Scientist: This site on IscA, an iron-binding Fe-S cluster assembly protein from Laceyella, mixes hydrophobic side chains with charges and exposed backbone. How can an 85-residue minibinder cover the greasy parts while satisfying the polar ones?

The target is: MHIEISAGALSRLLEAKPTEEAALRVAAITEGCGCGADVVFEMNWDYVKPDDLVVAVSPALRMVLDRESAQFFGADLAVDWHDRNQAYVLKNKEQIFSNRLLLY

The starting binder is: MEKIIRDLERLARRFPPRDRRQVERALRKGSLEGILEAVAILHRLFRREGKPKILRYALLGMHQNADDEDAEILREAFESYKKLQ

This is the structural model for those sequences.
């Protein structure tokens, strides 16, 4: 998997990073809560788990995905910042998954 | 705001009538304060069932699909929810 992060998103993520060891988890959640969403996207700080796909996106930032999420997103993923929405953008070359992704 | 209230009422339906009515009472205020109160009540109820992530995913899903006005409300609800942890 190839992952790109824009400079604006990266600086904001690094400012929010709680510890040197924290990895940025990105997940696609396909089971909703009855709120009508087919897929919900989550982004949060976590530790690396045994079966995670680990991608070093910069010297200071690693991203982690479980197997199901990596399969959902495919070969490439990009994280950007949406200034008007005050939220992150999660996308690949084919589609925008969310332009209102919140960091937990 | 009406959609937010409907979605939170739907979440409350899984609980016994006494618990559900507490959420509904807060939501009848029709205000941000009422929504934040309802989220706090739901957090306690989902935590009691050992399922705290259901509320988190609901708030995230509601936010990602909201119009601009509701998105601001939901961002505040999510930040308030984070402080309950």
């Amino acid at each position: 998997m190839h992952i790109e992060i824009s400079a604006g998103a990266l600086s904001r993520l690094l400012e929010a990073k709680p510890t040197e060891e924290a990895a940025l988890r990105v997940a696609a959640i396909t089971e909703g809560c009855g709120c009508g969403a087919d897929v919900v996207f989550e982004m949060n700080w976590d530790y690396v788990k045994p079966d995670d796909l680990v991608v070093a996106v910069s010297p200071a930032l690693r991203m982690v995905l479980d197997r199901e999420s990596a399969q959902f997103f495919g070969a490439d993923l990009a994280v950007d910042w949406h200034d008007r929405n005050q939220a992150y953008v999660l996308k690949n070359k084919e589609q925008i998954f969310s332009n209102r992704l919140l960091l937990y | 705001m009406e959609k937010i209230i409907r979605d939170l009422e739907r979440l409350a339906r899984r609980f016994p009538p006494r618990d559900r009515r507490q959420v509904e009472r807060a939501l009848r205020k029709g205000s941000l304060e009422g929504i934040l109160e309802a989220v706090a009540i739901l957090h306690r109820l989902f935590r009691r069932e050992g399922k705290p992530k259901i509320l988190r995913y609901a708030l995230l899903g509601m936010h990602q699909n909201a119009d601009d006005e509701d998105a601001e409300i939901l961002r505040e609800a999510f930040e308030s929810y984070k402080k309950l942890q």

Colleague: It begins mainly with its fourth and fifth helices. Binder Arg56 and Asp68 form salt bridges with target Glu42 and Arg100, while binder Leu60 and Phe78 lie against target Leu102. All structures and outcomes here are computed, and none is confirmed by experiment.

Scientist: The first step changes binder Tyr57 to His and Gln64 to Glu in helix 4, and Phe78 to Trp in helix 5. On the target, Tyr57 touches Ile29 and Glu42, Gln64 hydrogen-bonds to the Val39 backbone, and Phe78 covers Leu102 and Tyr104. Better, worse or a tie?

Colleague: Better, by prediction, so this becomes the current lead. His57 hydrogen-bonds to target Glu42, Glu64 to target Ser98 and, through its backbone, Arg100. Trp78 keeps the packing and bonds to the target's Leu103 backbone, which a phenyl ring cannot do. These polar pairings may explain the gain, though no mutation is isolated.

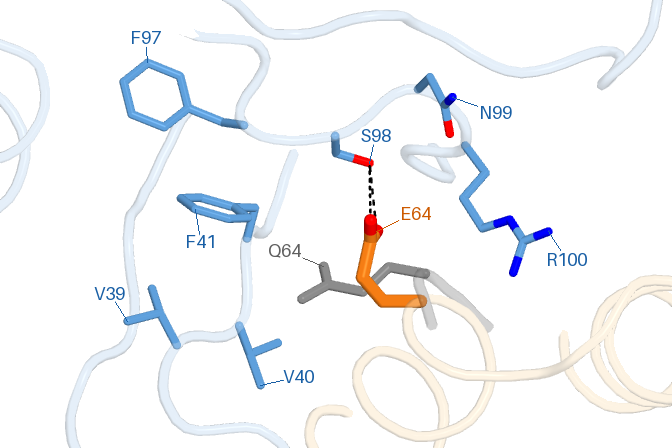
Gln64 to Glu, with the old side chain gray, the new orange, and target residues including Val39, Ser98 and Arg100 blue. Only one of the repeated predictions is pictured each time, with dashes for its possible hydrogen bonds; a bond that most other predictions lack is treated as absent in the text.

Scientist: Next come Leu60 to Met, Glu64 to Ile, Lys82 to Tyr and Gln85 to Arg. Leu60 rests on target Val40, Glu42 and Leu102, Glu64 holds target Ser98, and the other two touch target Tyr104. Do they make a better binder?

Colleague: No, a far worse one is predicted, with no reliable placement on the target. Isoleucine cannot make glutamate's side-chain hydrogen bond, which is one possible cost.

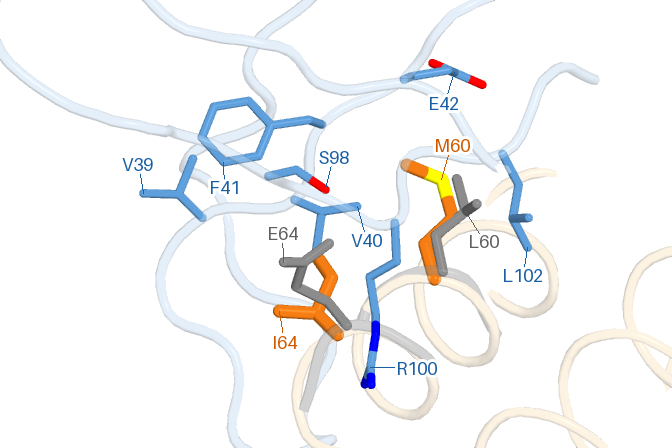
Glu64 to Ile and Leu60 to Met, overlaid on the lead's pose near target Val40, Ser98 and Leu102.

Scientist: Take Arg56 to Tyr, Glu64 to Asp, Asn65 to Leu and Arg75 to Gln. On the target, Arg56 pairs with Glu42, Glu64 with Ser98, Asn65 grazes Ala37 and Arg100, and Arg75 bonds to the Asn85 and Gln86 backbone. Would this outcompete the current lead?

Colleague: No, it is expected to lose by a wide margin. Its position is uncertain, but removing two arginines and shortening the acid plausibly breaks several polar links.

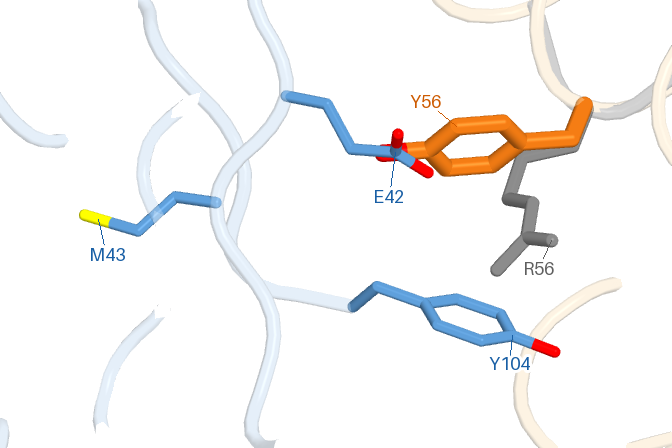
Arg56 to Tyr, overlaid on the lead's pose near target Glu42 and Tyr104.

Scientist: What about Gln22 to Glu, Ile54 to Val and Gly61 to Phe? The first two have no stable contact, and Gly61, in helix 4, skims target Cys35, Ala37 and Val40. Does binding weaken or strengthen?

Colleague: Predicted binding weakens. Val54 reaches target Gly34 and Phe61 target Ala37, but the binder's Glu64 loses its backbone bond to target Arg100. That trade may be unfavorable, though the cause is unresolved.

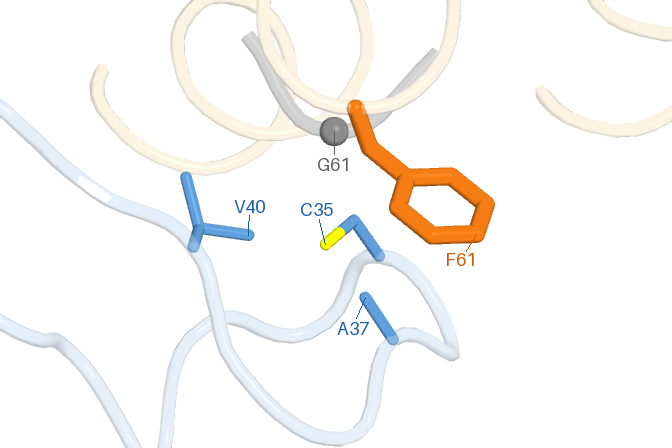
Gly61 to Phe beside target Cys35, Ala37 and Val40.

Scientist: Rate Arg10 to Ser, Leu60 to Val and Asn65 to Ile. Arg10 brushes target Gly34, Leu60 spans target Val40, Glu42 and Leu102, and Asn65 has only glancing contacts.

Colleague: Very harmful, the prediction says. Ser10 has no lasting contact and Ile65 meets target Gly36, while Val60 keeps only target Val40. Valine is probably too short to span that patch, and both valine and isoleucine suit helices less well than leucine.

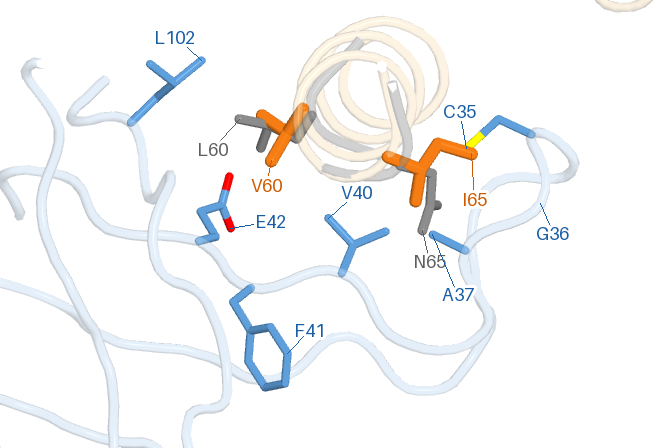
Leu60 to Val and Asn65 to Ile near target Gly36, Val40, Glu42 and Leu102.

Scientist: Now Arg56 to Trp, His57 to Leu, Glu64 to His and Trp78 to Met. The first two engage target Glu42, the third target Ser98, and the fourth target Leu102 through Tyr104. Is that better, worse or level?

Colleague: Far worse as modelled, without a trustworthy arrangement. Target Glu42 would lose both polar partners, and covering a carboxylate with hydrophobic groups is usually costly, though the other mutations may contribute.

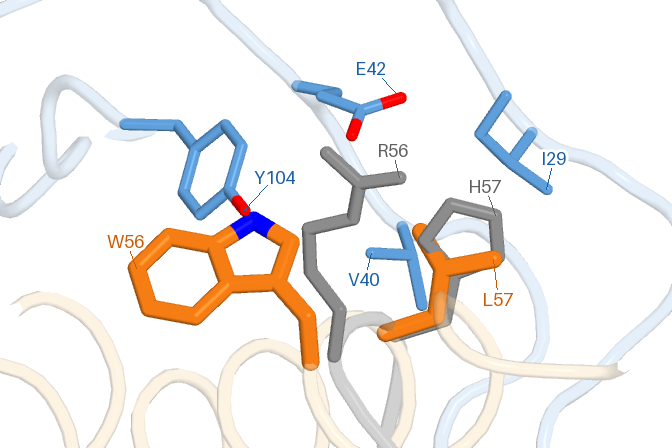
His57 to Leu and Arg56 to Trp, overlaid on the lead's pose near target Ile29, Glu42 and Tyr104.

Scientist: Do Leu60 to Asn, Trp78 to Arg and Lys83 to Arg improve the binder? Leu60 and Trp78 share target Leu102, while Lys83 has no regular partner.

Colleague: No, it is predicted to be much worse, and its contacts cannot be read reliably. Putting polar and charged groups against the target's leucine probably undermines the hydrophobic packing.

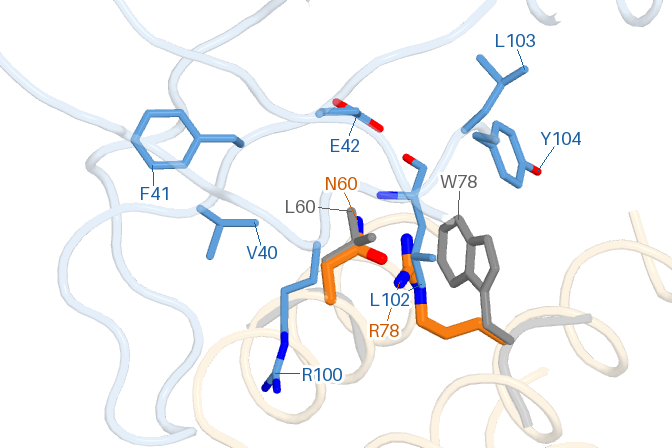
Leu60 to Asn and Trp78 to Arg, overlaid on the lead's pose near target Val40, Leu102 and Tyr104.

Scientist: Consider binder Leu42 to Phe in helix 3, Ile54 to Val in helix 4, Asp67 to Ser in a loop and Ser80 to Glu in helix 5. None consistently touches the target. Would this variant beat the current lead?

Colleague: Yes, the prediction suggests it would, and all four carry forward. Only Ser67 reaches the target, grazing Arg100. The contacts don't explain the gain; an effect on the binder's own fold is possible.

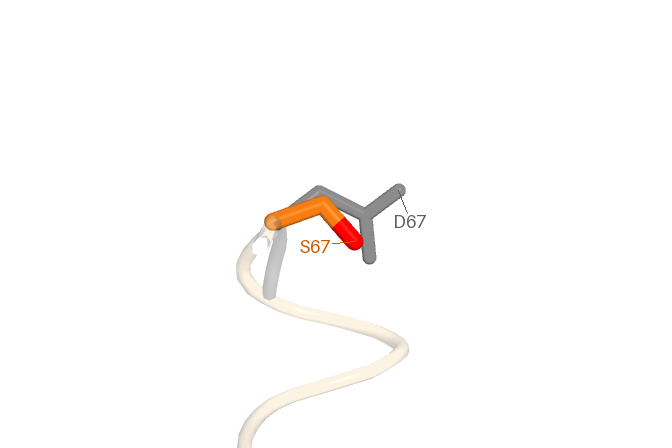
Asp67 to Ser, with no target residue close enough to draw.

Scientist: Then Arg10 to Glu, Arg56 to Met and Ala58 to Val. Arg56 holds target Glu42 and Tyr104, and the others skim the target's Cys33 to Cys35 loop. Stronger or weaker binding?

Colleague: Much weaker, as computed. Glu10 has no steady partner, and Val58 meets target Cys35. Met56 still lies against both target residues but cannot form a salt bridge. Binder Lys53 pairs with target Glu42 instead, which apparently does not compensate.

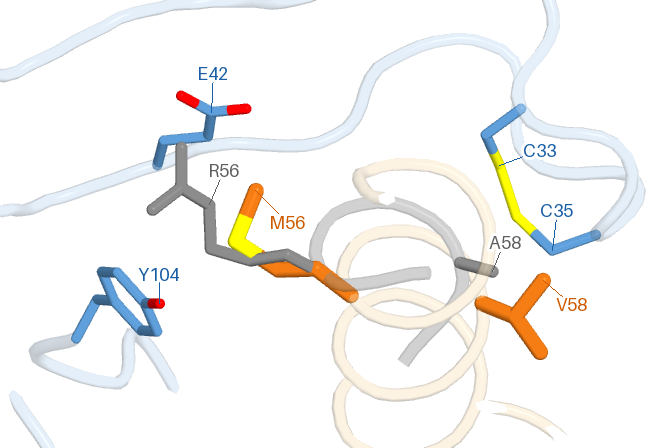
Arg56 to Met and Ala58 to Val near target Cys33, Cys35, Glu42 and Tyr104.

Scientist: How do you rate Met62 to Ile, Tyr81 to Phe and Lys82 to Glu? Met62 brushes target Cys35, and the other two press against target Tyr104 from helix 5.

Colleague: Strongly harmful in the prediction, with no dependable binding geometry. Reversing a charge near the target's C-terminus could hurt, as could the lost hydroxyl or a branched residue in helix 4.

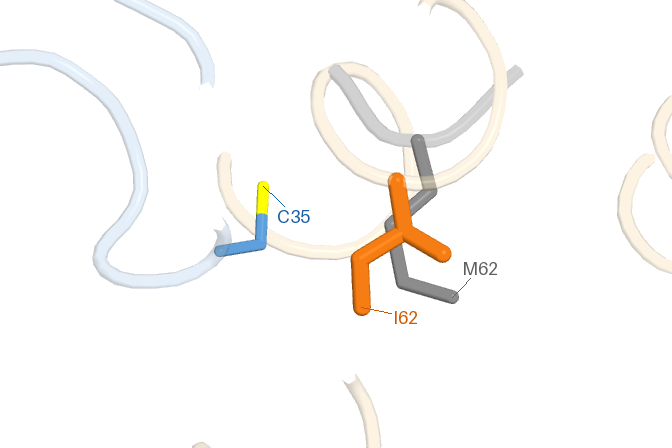
Met62 to Ile, overlaid on the lead's pose beside target Cys35.

Scientist: Another step has Glu64 to Val, Arg75 to Tyr and Trp78 to Leu. On the target, Glu64 bonds to Ser98, Arg75 to the Asn85 and Gln86 backbone, and Trp78 covers Leu102 and Tyr104. Better, worse or tied?

Colleague: Far worse, by prediction, and the docking is unclear. I would suspect both lost hydrogen bonds and a smaller hydrophobic surface at position 78.

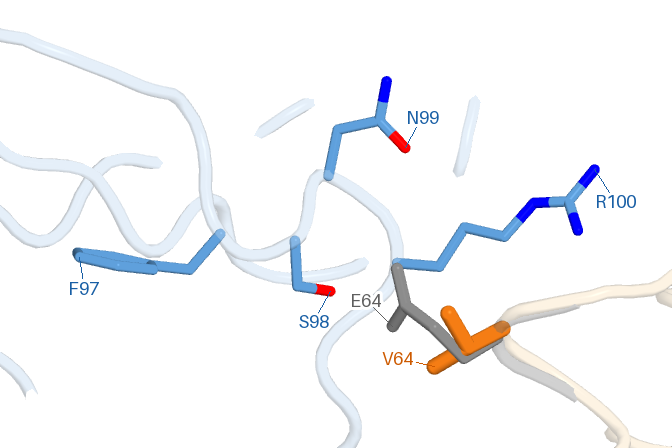
Glu64 to Val, overlaid on the lead's pose near target Ser98 and Arg100.

Scientist: Is the binder better with Leu11 to Glu, Glu64 to Ile and Ala71 to Asp? Leu11 has no stable target contact now, Glu64 holds target Ser98, and Ala71 grazes target Arg100.

Colleague: No, it is modelled as far worse, with no convincing fit. An acid near target Arg100 does not rescue this combination. Isoleucine again removes a hydrogen-bonding group, and a charge at 11 might disturb the binder's fold.

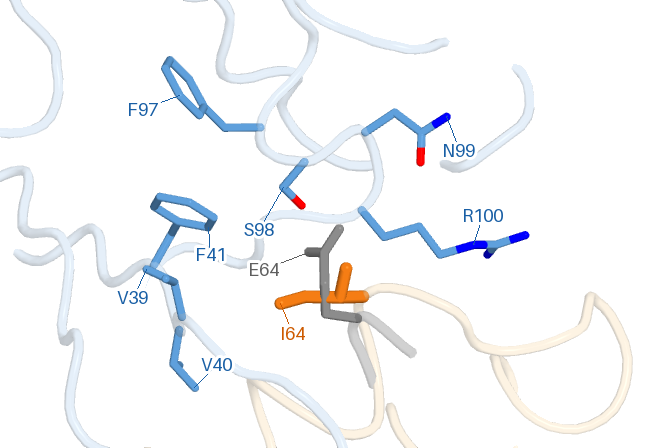
Glu64 to Ile near target Phe97, Ser98 and Arg100.

Scientist: Would Arg56 to Lys, Leu60 to Met and Lys82 to Leu outcompete the current lead? Arg56 pairs with target Glu42, Leu60 sits between target Val40 and Leu102, and Lys82 touches target Tyr104.

Colleague: No, it is expected to lose heavily, and no clear pose emerges. Position 56 stays positive and 60 stays hydrophobic, so shape may matter too, unless losing Lys82 is responsible.

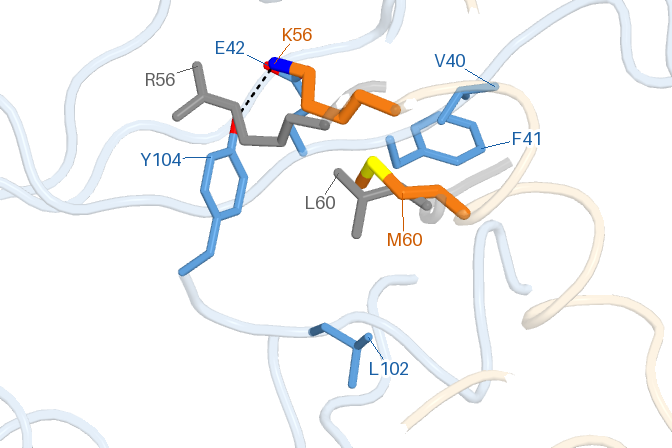
Leu60 to Met and Arg56 to Lys near target Val40, Glu42, Leu102 and Tyr104.

Scientist: Take Leu36 to Lys with three reversions: Val54 to Ile, Ser67 to Asp and Trp78 to Phe. The first two lack steady contacts, Ser67 brushes target Arg100, and Trp78 covers target Leu102 and Tyr104. Does that weaken or strengthen binding?

Colleague: It greatly weakens predicted binding. All four positions keep the same contacts, so these offer no explanation. The smaller ring at 78 may cover its partners less fully.

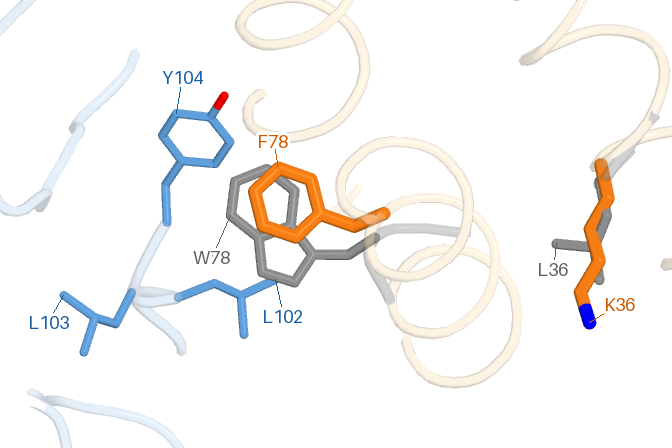
Trp78 to Phe and Leu36 to Lys, with target Leu102, Leu103 and Tyr104.

Scientist: Rate Leu36 to Lys, Gly61 to Phe and Ala77 to Val. Leu36 in helix 3 and Ala77 in helix 5 have no regular target partners; Gly61 skims target Cys33, Cys35, Ala37 and Val40.

Colleague: Beneficial, by prediction, and this becomes the current lead. Phe61 rests on target Ala37, while Lys36 and Val77 stay off the interface. Binder Arg14 gains a bond to the target's Gly34 backbone, His57 reaches target Val40, and Arg75 meets target Leu102 but loses its bond to Gln86. The ring may fill space that glycine leaves open. Yet Phe61 and Lys36 each appear in a losing variant too, so any benefit seems to depend on the accompanying residues.

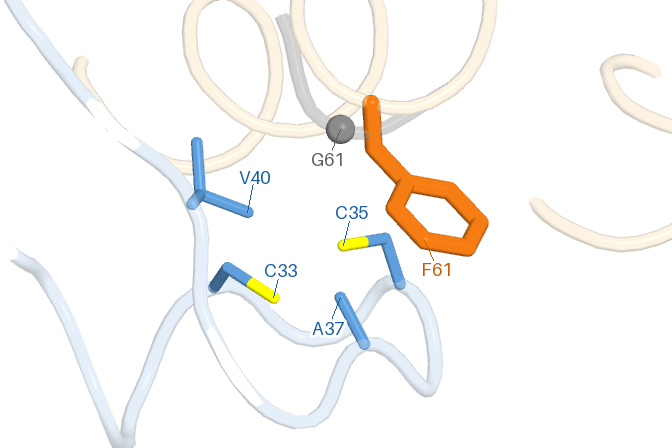
Gly61 to Phe beside target Cys33, Cys35, Ala37 and Val40.

Scientist: Now Leu11 to Ile, Arg56 to Gly, Ala71 to Gly and Gln85 to His. Leu11 lacks a steady partner, Arg56 holds target Glu42 and Tyr104, and the others graze target Arg100 and Tyr104, respectively. Better, worse or a tie?

Colleague: Far worse, as computed, with no credible placement. Glycine at 56 removes the salt bridge, and two new glycines probably loosen the helices.

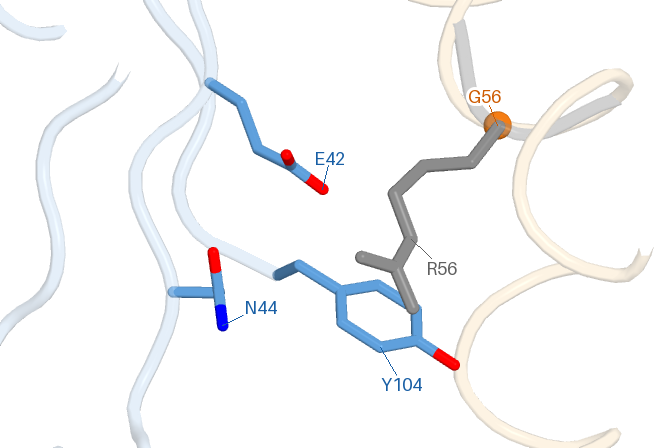
Arg56 to Gly, overlaid on the lead's pose near target Glu42, Asn44 and Tyr104.

Scientist: Which design comes out best overall?

Colleague: The one combining His57, Glu64 and Trp78, then Phe42, Val54, Ser67 and Glu80, then Lys36, Phe61 and Val77. It is predicted to be far better than the start, with a confidently modelled interface.

Its sequence is: MEKIIRDLERLARRFPPRDRRQVERALRKGSLEGIKEAVAIFHRLFRREGKPKVLRHALLFMHENASDEDAEILREVWEEYKKLQ

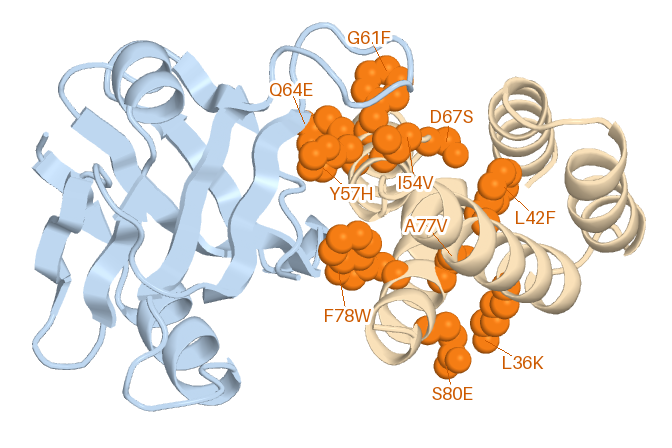
The whole final complex, with the target pale blue, the binder pale orange and side chains that differ from the start as orange spheres.

Scientist: So what does this target want from a binder?

Colleague: The predictions favor a hydrophobic center bordered by well-placed polar groups. At the center, binder Leu60 spans target Val40 and Leu102, and the large ring of Trp78 covers target Leu102 through Tyr104, with binder Tyr81 and Lys82 alongside. Binder Phe61 can add packing on target Ala37.

Around that, they favor Arg56 and His57 as charged and hydrogen-bonding partners for target Glu42, and Glu64 for target Ser98. Binder Arg75 bonds to the target's Asn85 backbone. Binder His63, Ala66 and Asp68 hold target Arg100, although no step tests them.

They disfavor combinations that replace Arg56, Leu60, Glu64 or Trp78, even with close relatives such as lysine, valine, aspartate or phenylalanine, respectively. Every step changes several residues, so these preferences are inferred from recurring patterns.